Mutating a minibinder against an asterid cyclin

The target was a cyclin from asterids, possibly just one domain of it: MGKQLAKDKEMGSSTYLRLGLESCNKAVSEPPKIFSILCFVLEKSIRKNEKLLKSSKCKNMATIFHSSIAPGVSIKQYIERIFKYSNCSPSCLVVAYIYMDKFLQQVGDRLTSLNVHRLLITSIVLAAKYVEDECYSNGYYAKVGGVSKEEMNRMEMRFLVSIDFRLHVTLETFNRYCSQLEIEQSAAGK

The starting binder was a helical miniprotein of 65 residues: MKEEFEEFDKMAELIRRGIIRQAKKAKGDSKDLKAFRKFLRKIFKSDGDSFKDFLEEILKALEKE

Folding the sequences together gives this model.
């Protein structure tokens, strides 16, 4: 109780509430606000990156996170499936985004329609395993993510090595990303 | 086959270095180290692969400090 109130004060209560990051409430009929914000931010990033790659002659090498053809399932549908069938809180989605951002910066890659799905399932699985008390097997997560168990295992470990196992997210960092996500959704074009 | 074996050895070393580095960072806070150890066991326990013995060696070495 005291920890939750101090956490709300430290983040700025309105930001935390606007993102829907309060404790998990299974009775809620609508997805938390962070869900739509994350989908928007990811889609915007992909559109921007694909324009840049199209105009550039620089070719990115395919990785285990890349599919040969953009999956038919939308980012929104994919995150909905993962959130519905995994043991993760809304805060877990923010942590996963932080991991994904860290990964892309570390490897120097850009988010595209060819890698977003595999990066999403991998980052959310790692966030769930770090943040939540309980987790499912990688065989289960592979089914949720639409990948083989072998692919899930390799993606998980490659992701961890790439971020040097830096899984701890300070409250300061968490709050910064929450604020950034809100700003990016509401920002007028510059 | 030979290329896969070499890739496995390189991956194992990167894993060891990453784990040790993060464990050293958590050294001053027993809660952080405990959380990190719990996470690592989730990663390796769920798959039961060859990294389990490797991980336990590293965790044992860290407990002596």
């Amino acid at each position: 109780m005291g920890k939750q109130l101090a956490k709300d004060k430290e983040m700025g209560s309105s930001t935390y509430l606007r993102l829907g990051l309060e404790s998990c409430n299974k009775a809620v009929s609508e997805p938390p606000k962070i869900f739509s914000i994350l989908c928007f931010v990811l889609e915007k990033s992909i559109r921007k990156n694909e324009k840049l790659l199209k105009s550039s002659k620089c070719k990115n090498m395919a990785t285990i996170f890349h599919s040969s053809i953009a999956p038919g399932v939308s980012i929104k549908q994919y995150i909905e499936r993962i959130f519905k069938y995994s043991n993760c809180s809304p805060s877990c989605l923010v942590v996963a985004y932080i991991y994904m951002d860290k990964f892309l910066q570390q490897v120097g890659d850009r988010l595209t329609s060819l890698n977003v799905h595999r990066l999403l399932i991998t980052s959310i699985v790692l966030a769930a395993k770090y943040v939540e008390d309980e987790c499912y097997s990688n065989g289960y997560y592979a089914k949720v993510g639409g990948v083989s168990k072998e692919e899930m295992n390799r993606m998980e470990m490659r992701f961890l090595v790439s971020i040097d196992f830096r899984l701890h997210v300070t409250l300061e960092t968490f709050n910064r990303y929450c604020s950034q996500l809100e700003i990016e959704q509401s920002a007028a074009g510059k | 086959m030979k290329e896969e074996f070499e890739e496995f050895d390189k991956m194992a070393e990167l894993i060891r270095r990453g784990i040790i580095r993060q464990a050293k960072k958590a050294k001053g806070d027993s809660k952080d180290l405990k959380a990190f150890r719990k996470f690592l066991r989730k990663i390796f326990k769920s798959d039961g692969d060859s990294f389990k013995d490797f991980l336990e060696e590293i965790l044992k070495a860290l407990e002596k400090e």

The site combined helical target residues, including K129, Y130, N153, E156, M157 and V161, with loops around E132 to N138 and D164 to H168. The binder faced it with helices 1 and 2. Nothing was measured in a lab, so all structures were computed and each effect was judged from the modelled interface. Every variant carried one binder mutation and was compared with the best design so far, initially the starting binder.

The first variant, K42→G in helix 2, was predicted to bind far worse. The lysine had hydrogen bonded to the backbone of target K129 and E132 while resting against K129 and C135. Glycine has no side chain to do this and tends to destabilize helices, either of which may explain why the complex could no longer be modelled reliably.

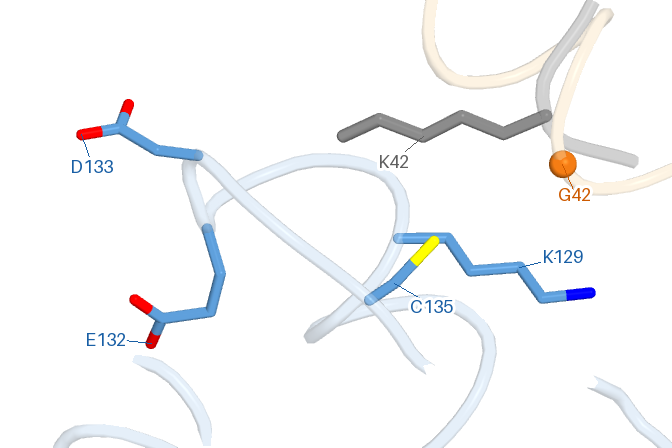
K42→G near target K129, E132, D133 and C135, with the old side chain gray, the new residue orange and the target's residues blue. Throughout, dashed lines are the polar contacts of just the one model drawn; some don't hold up in repeat predictions, and the text doesn't count them.

With Q22→E in helix 1, predicted affinity fell. The glutamine had hydrogen bonded to the backbone of target D164 and lain against F165 and R166. The variant's placement was uncertain, but glutamate cannot donate a hydrogen bond and would bring a negative charge near D164.

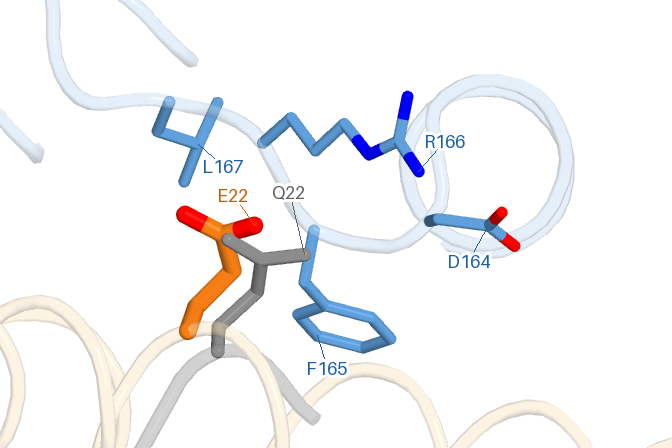
Q22→E beside target D164, F165, R166 and L167.

I15→Q, also in helix 1, lowered predicted affinity. The isoleucine had sat against target M157 and F165. No dependable binding mode emerged, and I suspect a polar amide was a poor partner for those greasy side chains.

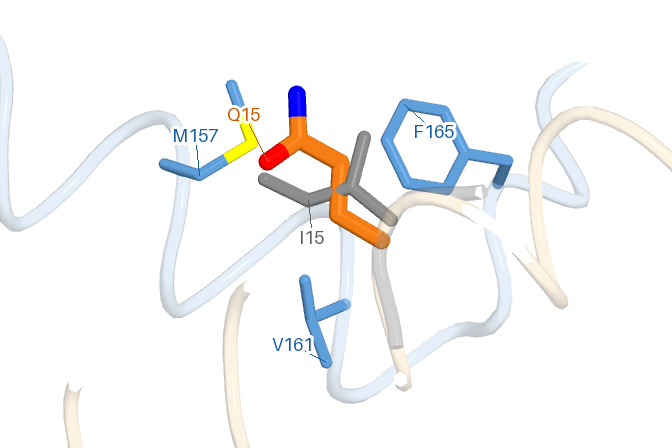
I15→Q with target M157, V161 and F165.

Predicted affinity fell sharply with L40→A in helix 2. The leucine had touched target F165, and alanine probably left a gap beside that ring. The complex was too uncertain to confirm this.

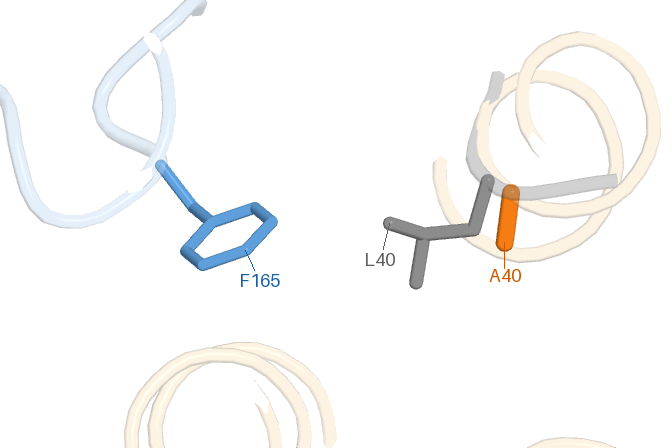
L40→A next to target F165.

D47→S in helix 2 left predicted affinity about level. The aspartate had only grazed target N153, whereas the serine made a hydrogen bond to it involving backbone. Binder S46 also picked up hydrogen bonds with target K129 and N138 and a contact with S137. These additions brought no clear benefit, and the mutation was not kept.

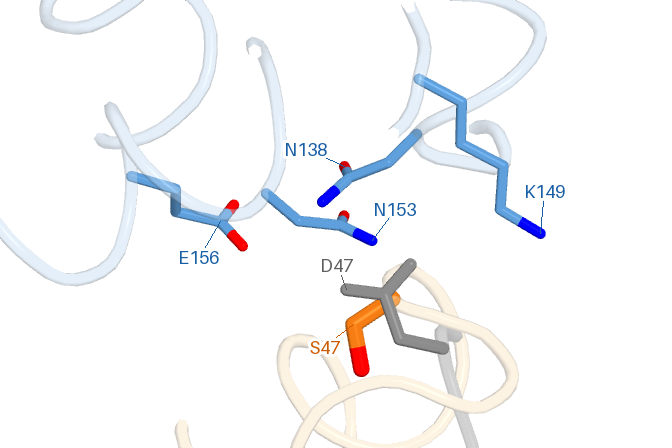
D47→S among target N138, K149, N153 and E156.

The F36→V variant was predicted to bind much worse. This helix 2 phenylalanine had leaned on target F165. Valine is hydrophobic too, but it is short and less comfortable in a helix, and it may have failed to reach the ring. Its position on the target was unresolved.

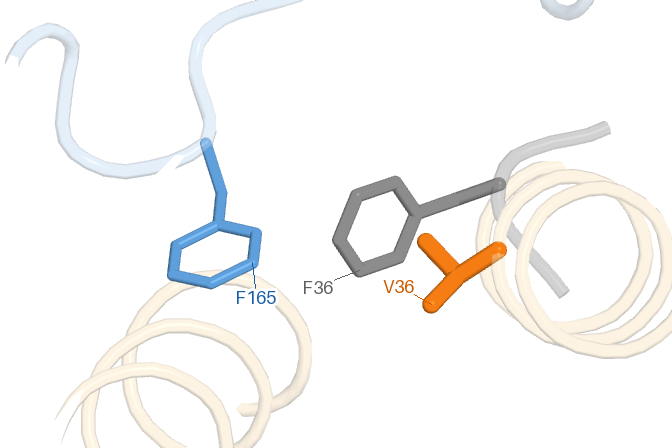
F36→V facing target F165.

Q22→H made predicted affinity fall and left the binding mode in doubt. Histidine can donate a hydrogen bond, but its rigid ring may not have lined up with the backbone of target D164 as the flexible glutamine had.

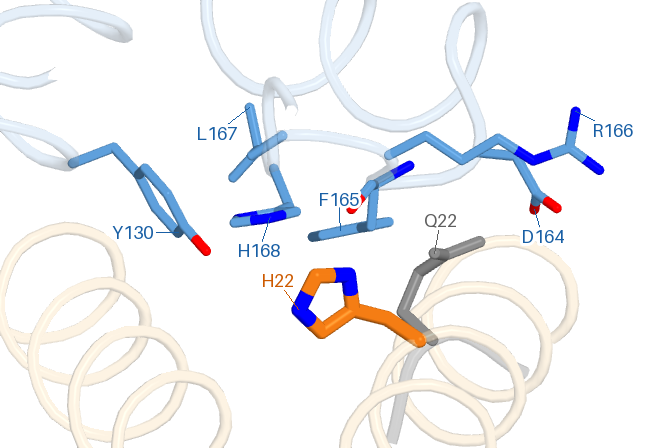
Q22→H near target Y130 and the D164 to H168 loop.

For F39→R in helix 2, the fall in predicted affinity was large. The phenylalanine had occupied a mostly nonpolar patch formed by target L126, K129, Y130, L160 and L167. No trustworthy complex was obtained, but a long, positively charged side chain would plausibly be costly to bury there, especially beside K129.

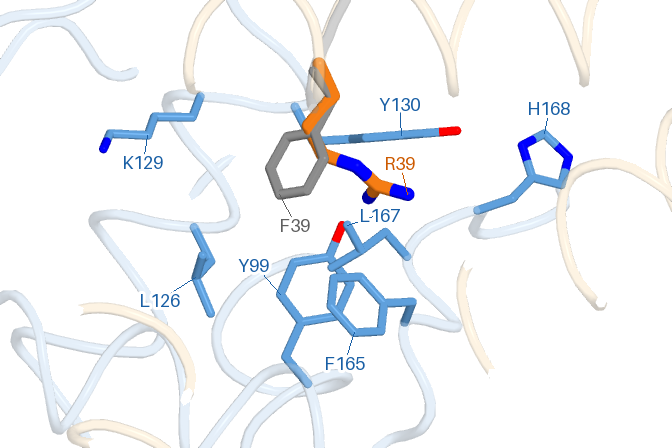
F39→R laid onto the earlier design's pose, with target L126, K129, Y130, F165 and L167.

F36→M was predicted to bind worse, again without a settled placement. The loss was smaller than with valine, which would fit methionine reaching toward target F165 while only partly replacing the broad face of an aromatic ring.

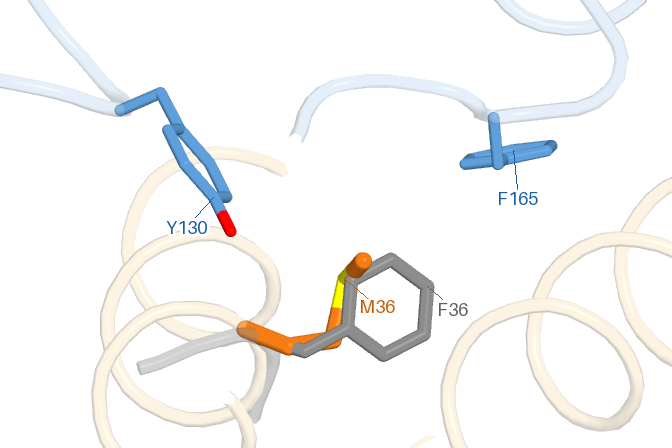
F36→M with target Y130 and F165.

With K42→M, predicted affinity fell steeply. Methionine has much of lysine's length and suits a helix, but lacks the charged tip that had bonded to the backbone of target K129 and E132. Although the complex was uncertain, this suggested that the missing tip mattered in the glycine variant too.

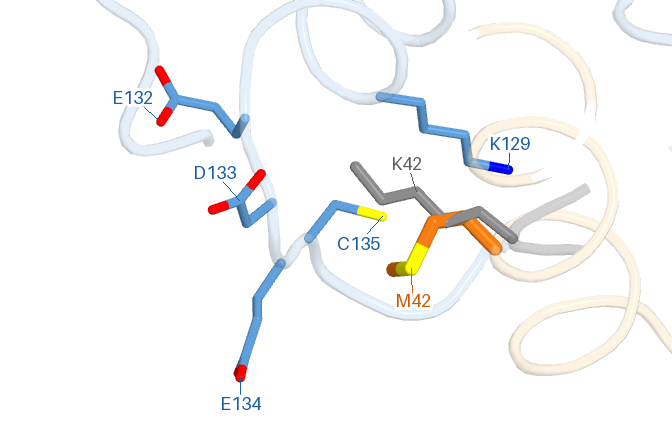
K42→M beside target K129 and the E132 to C135 loop.

The R21→Y variant, in helix 1, was predicted to bind worse. The arginine had lain against target D164 and formed a salt bridge with it. Neutral tyrosine cannot make that charge pair, a likely cause of the loss, though its own contacts could not be established.

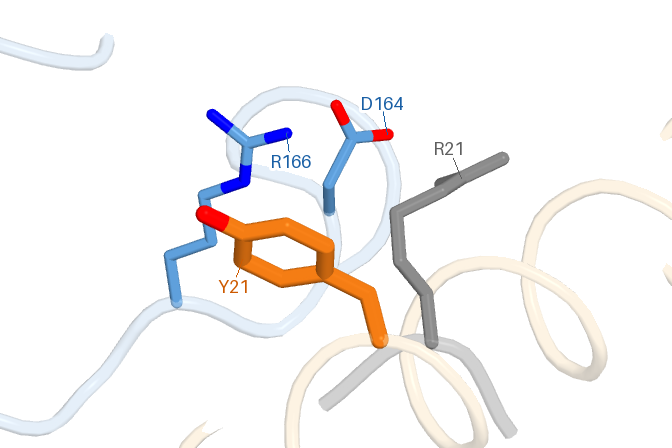
R21→Y near target D164 and R166.

Q22→R made no real difference to predicted affinity. Arginine kept the contacts with target F165 and R166 and hydrogen bonded to the backbone of F165 instead of D164. Meanwhile binder I15 lost touch with F165, and binder K25 came close to the like charge of R166. A flexible hydrogen bond donor thus seemed acceptable here, but glutamine stayed.

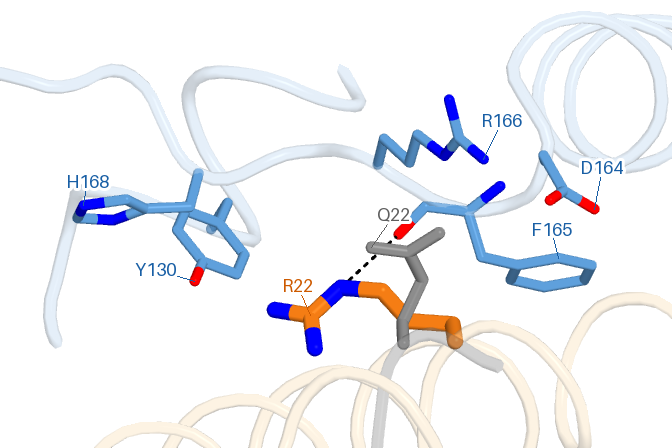
Q22→R with target Y130, D164, F165, R166 and H168.

Predicted affinity rose with A35→K in helix 2. Alanine had made no lasting contact, while the lysine reached target Y130. Lysine's hydrocarbon stem can lie along an aromatic ring with its charge left in water, which may account for the gain. This became the best design so far, and K35 was carried forward.

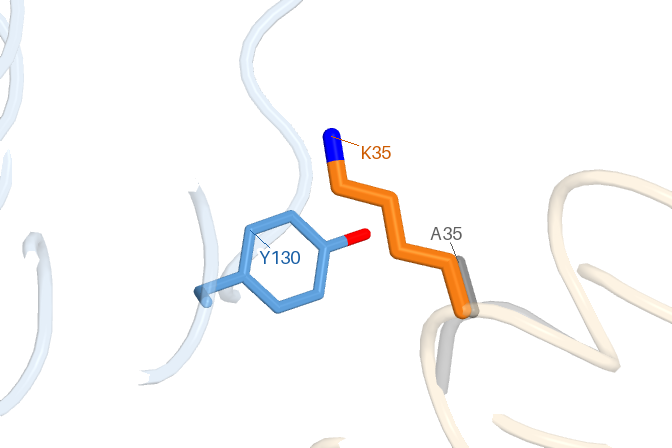
A35→K next to target Y130.

E57→K in helix 3 left predicted affinity essentially unchanged. Neither residue held a contact with the target, so the charge reversal was probably too remote to matter. It was dropped.

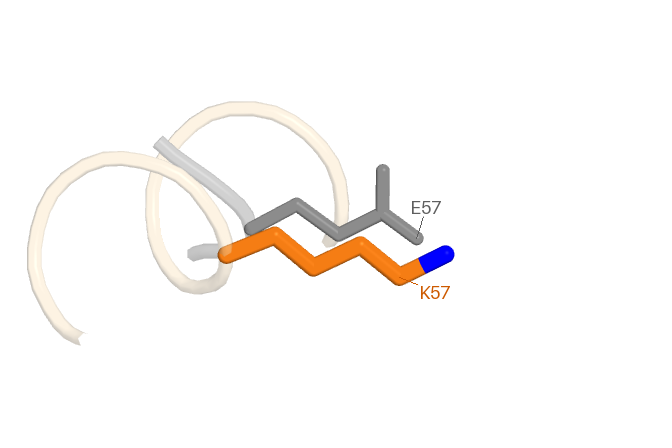
E57→K, with no target residue close enough to be drawn.

The K42→R variant was predicted to bind about as well as the best design so far. Arginine preserved lysine's contacts and added a hydrogen bond to the backbone of target D133, while binder K38 lost its salt bridge to D133. Unlike glycine and methionine, it retained a positive hydrogen bond donor, apparently what this loop required. Lysine was kept.

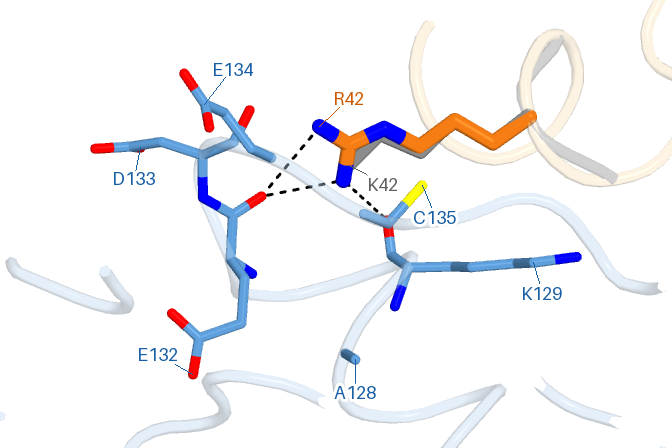
K42→R with target K129, E132, D133 and C135.

G18→F in helix 1 caused a large fall in predicted affinity. The glycine had only brushed target D164 and F165. The variant could not be placed reliably, but a bulky ring probably had no room where the helix passed so close to the loop.

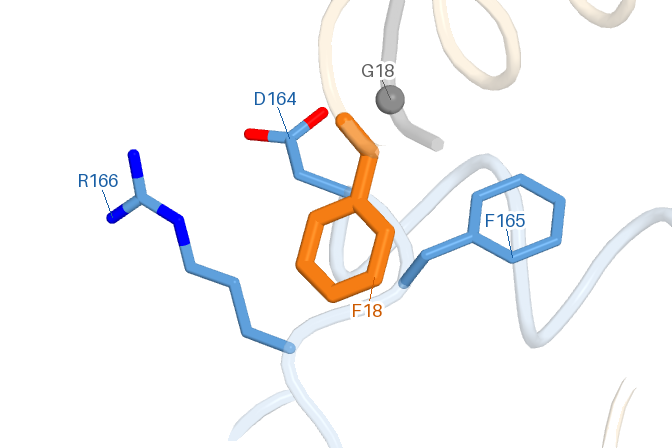
G18→F beside target D164, F165 and R166.

F39→T was predicted to bind better. Threonine kept the contacts with target K129 and Y130 but gave up L126, L160 and L167. Binder I43 now reached L126, and binder K38 lost its salt bridge to target D133. The contacts alone did not explain the gain, though a smaller residue may have let the helix settle differently. Arginine's earlier loss, which came without K35, therefore probably reflected its charge or length more than the missing ring. T39 joined K35 in the best design so far.

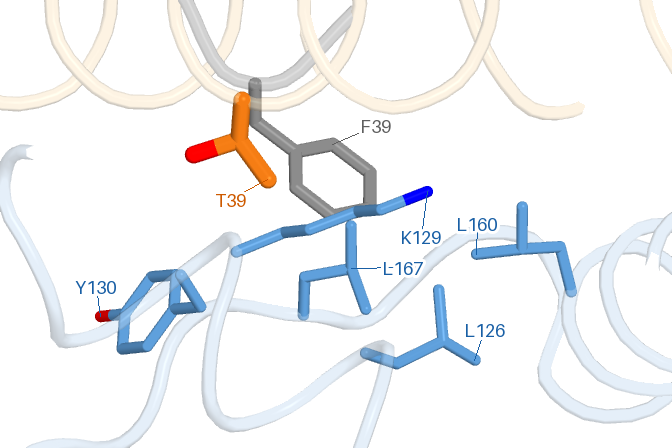
F39→T among target L126, K129, Y130, L160 and L167.

With D47→Q, predicted affinity rose sharply. In the best design so far, the aspartate had rested on target K149 and formed a salt bridge with it. Glutamine instead hydrogen bonded to target E156 and the backbone of N153, and lay against N153 and M157. Elsewhere, binder F44 reached target F165, binder F51 met M157, and binder S46 bonded to the backbone of N138. Serine had removed the charge without benefit, albeit in an earlier design, so glutamine's reach and donor amide probably counted. The mutation was kept.

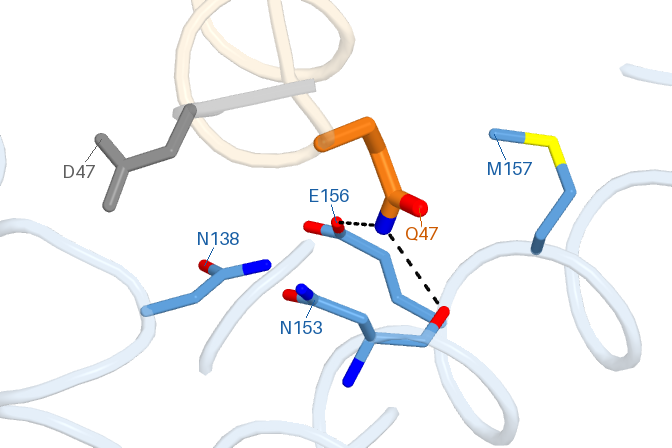
D47→Q with the old binder laid onto the new pose, near target N138, N153, E156 and M157.

The best design overall combined A35→K, F39→T and D47→Q. It had a confidently modelled interface and was predicted to bind far better than the start: MKEEFEEFDKMAELIRRGIIRQAKKAKGDSKDLKKFRKTLRKIFKSQGDSFKDFLEEILKALEKE

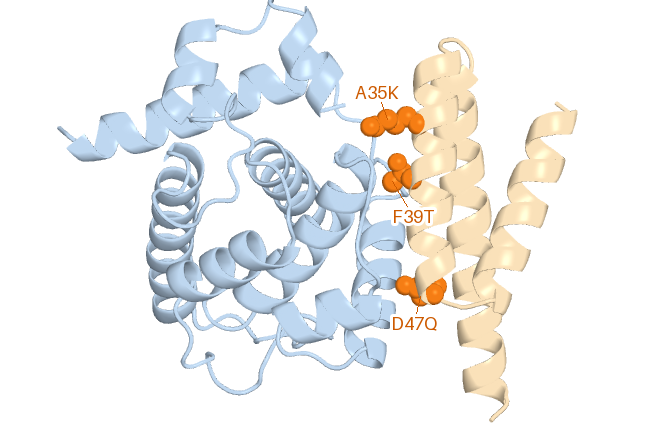
The whole final complex, with the target pale blue, the binder pale orange and the side chains that differ from the start as orange spheres.

On this target, the predictions favored hydrophobic cover around F165 and M157, with binder I15, an aromatic residue at 36 and leucine at 40. Binder I19, F44 and F51 also lay on that patch but were never varied. Glycine suited binder position 18, where space looked tight.

Around that core, they favored long polar side chains: lysine or arginine at binder position 42 for the backbone of target K129 and E132, arginine at 21 for target D164, glutamine or arginine at 22 for the same loop, and glutamine at 47 for target N153 and E156. Beside target Y130, they preferred lysine at 35 and, with it in place, a small neutral threonine at 39.

The changes they disfavored were shrinking or adding polarity to the side chains on target F165, putting bulk at binder position 18, arginine at 39, or glutamate or histidine at 22, and removing the positive charge at 21 or 42.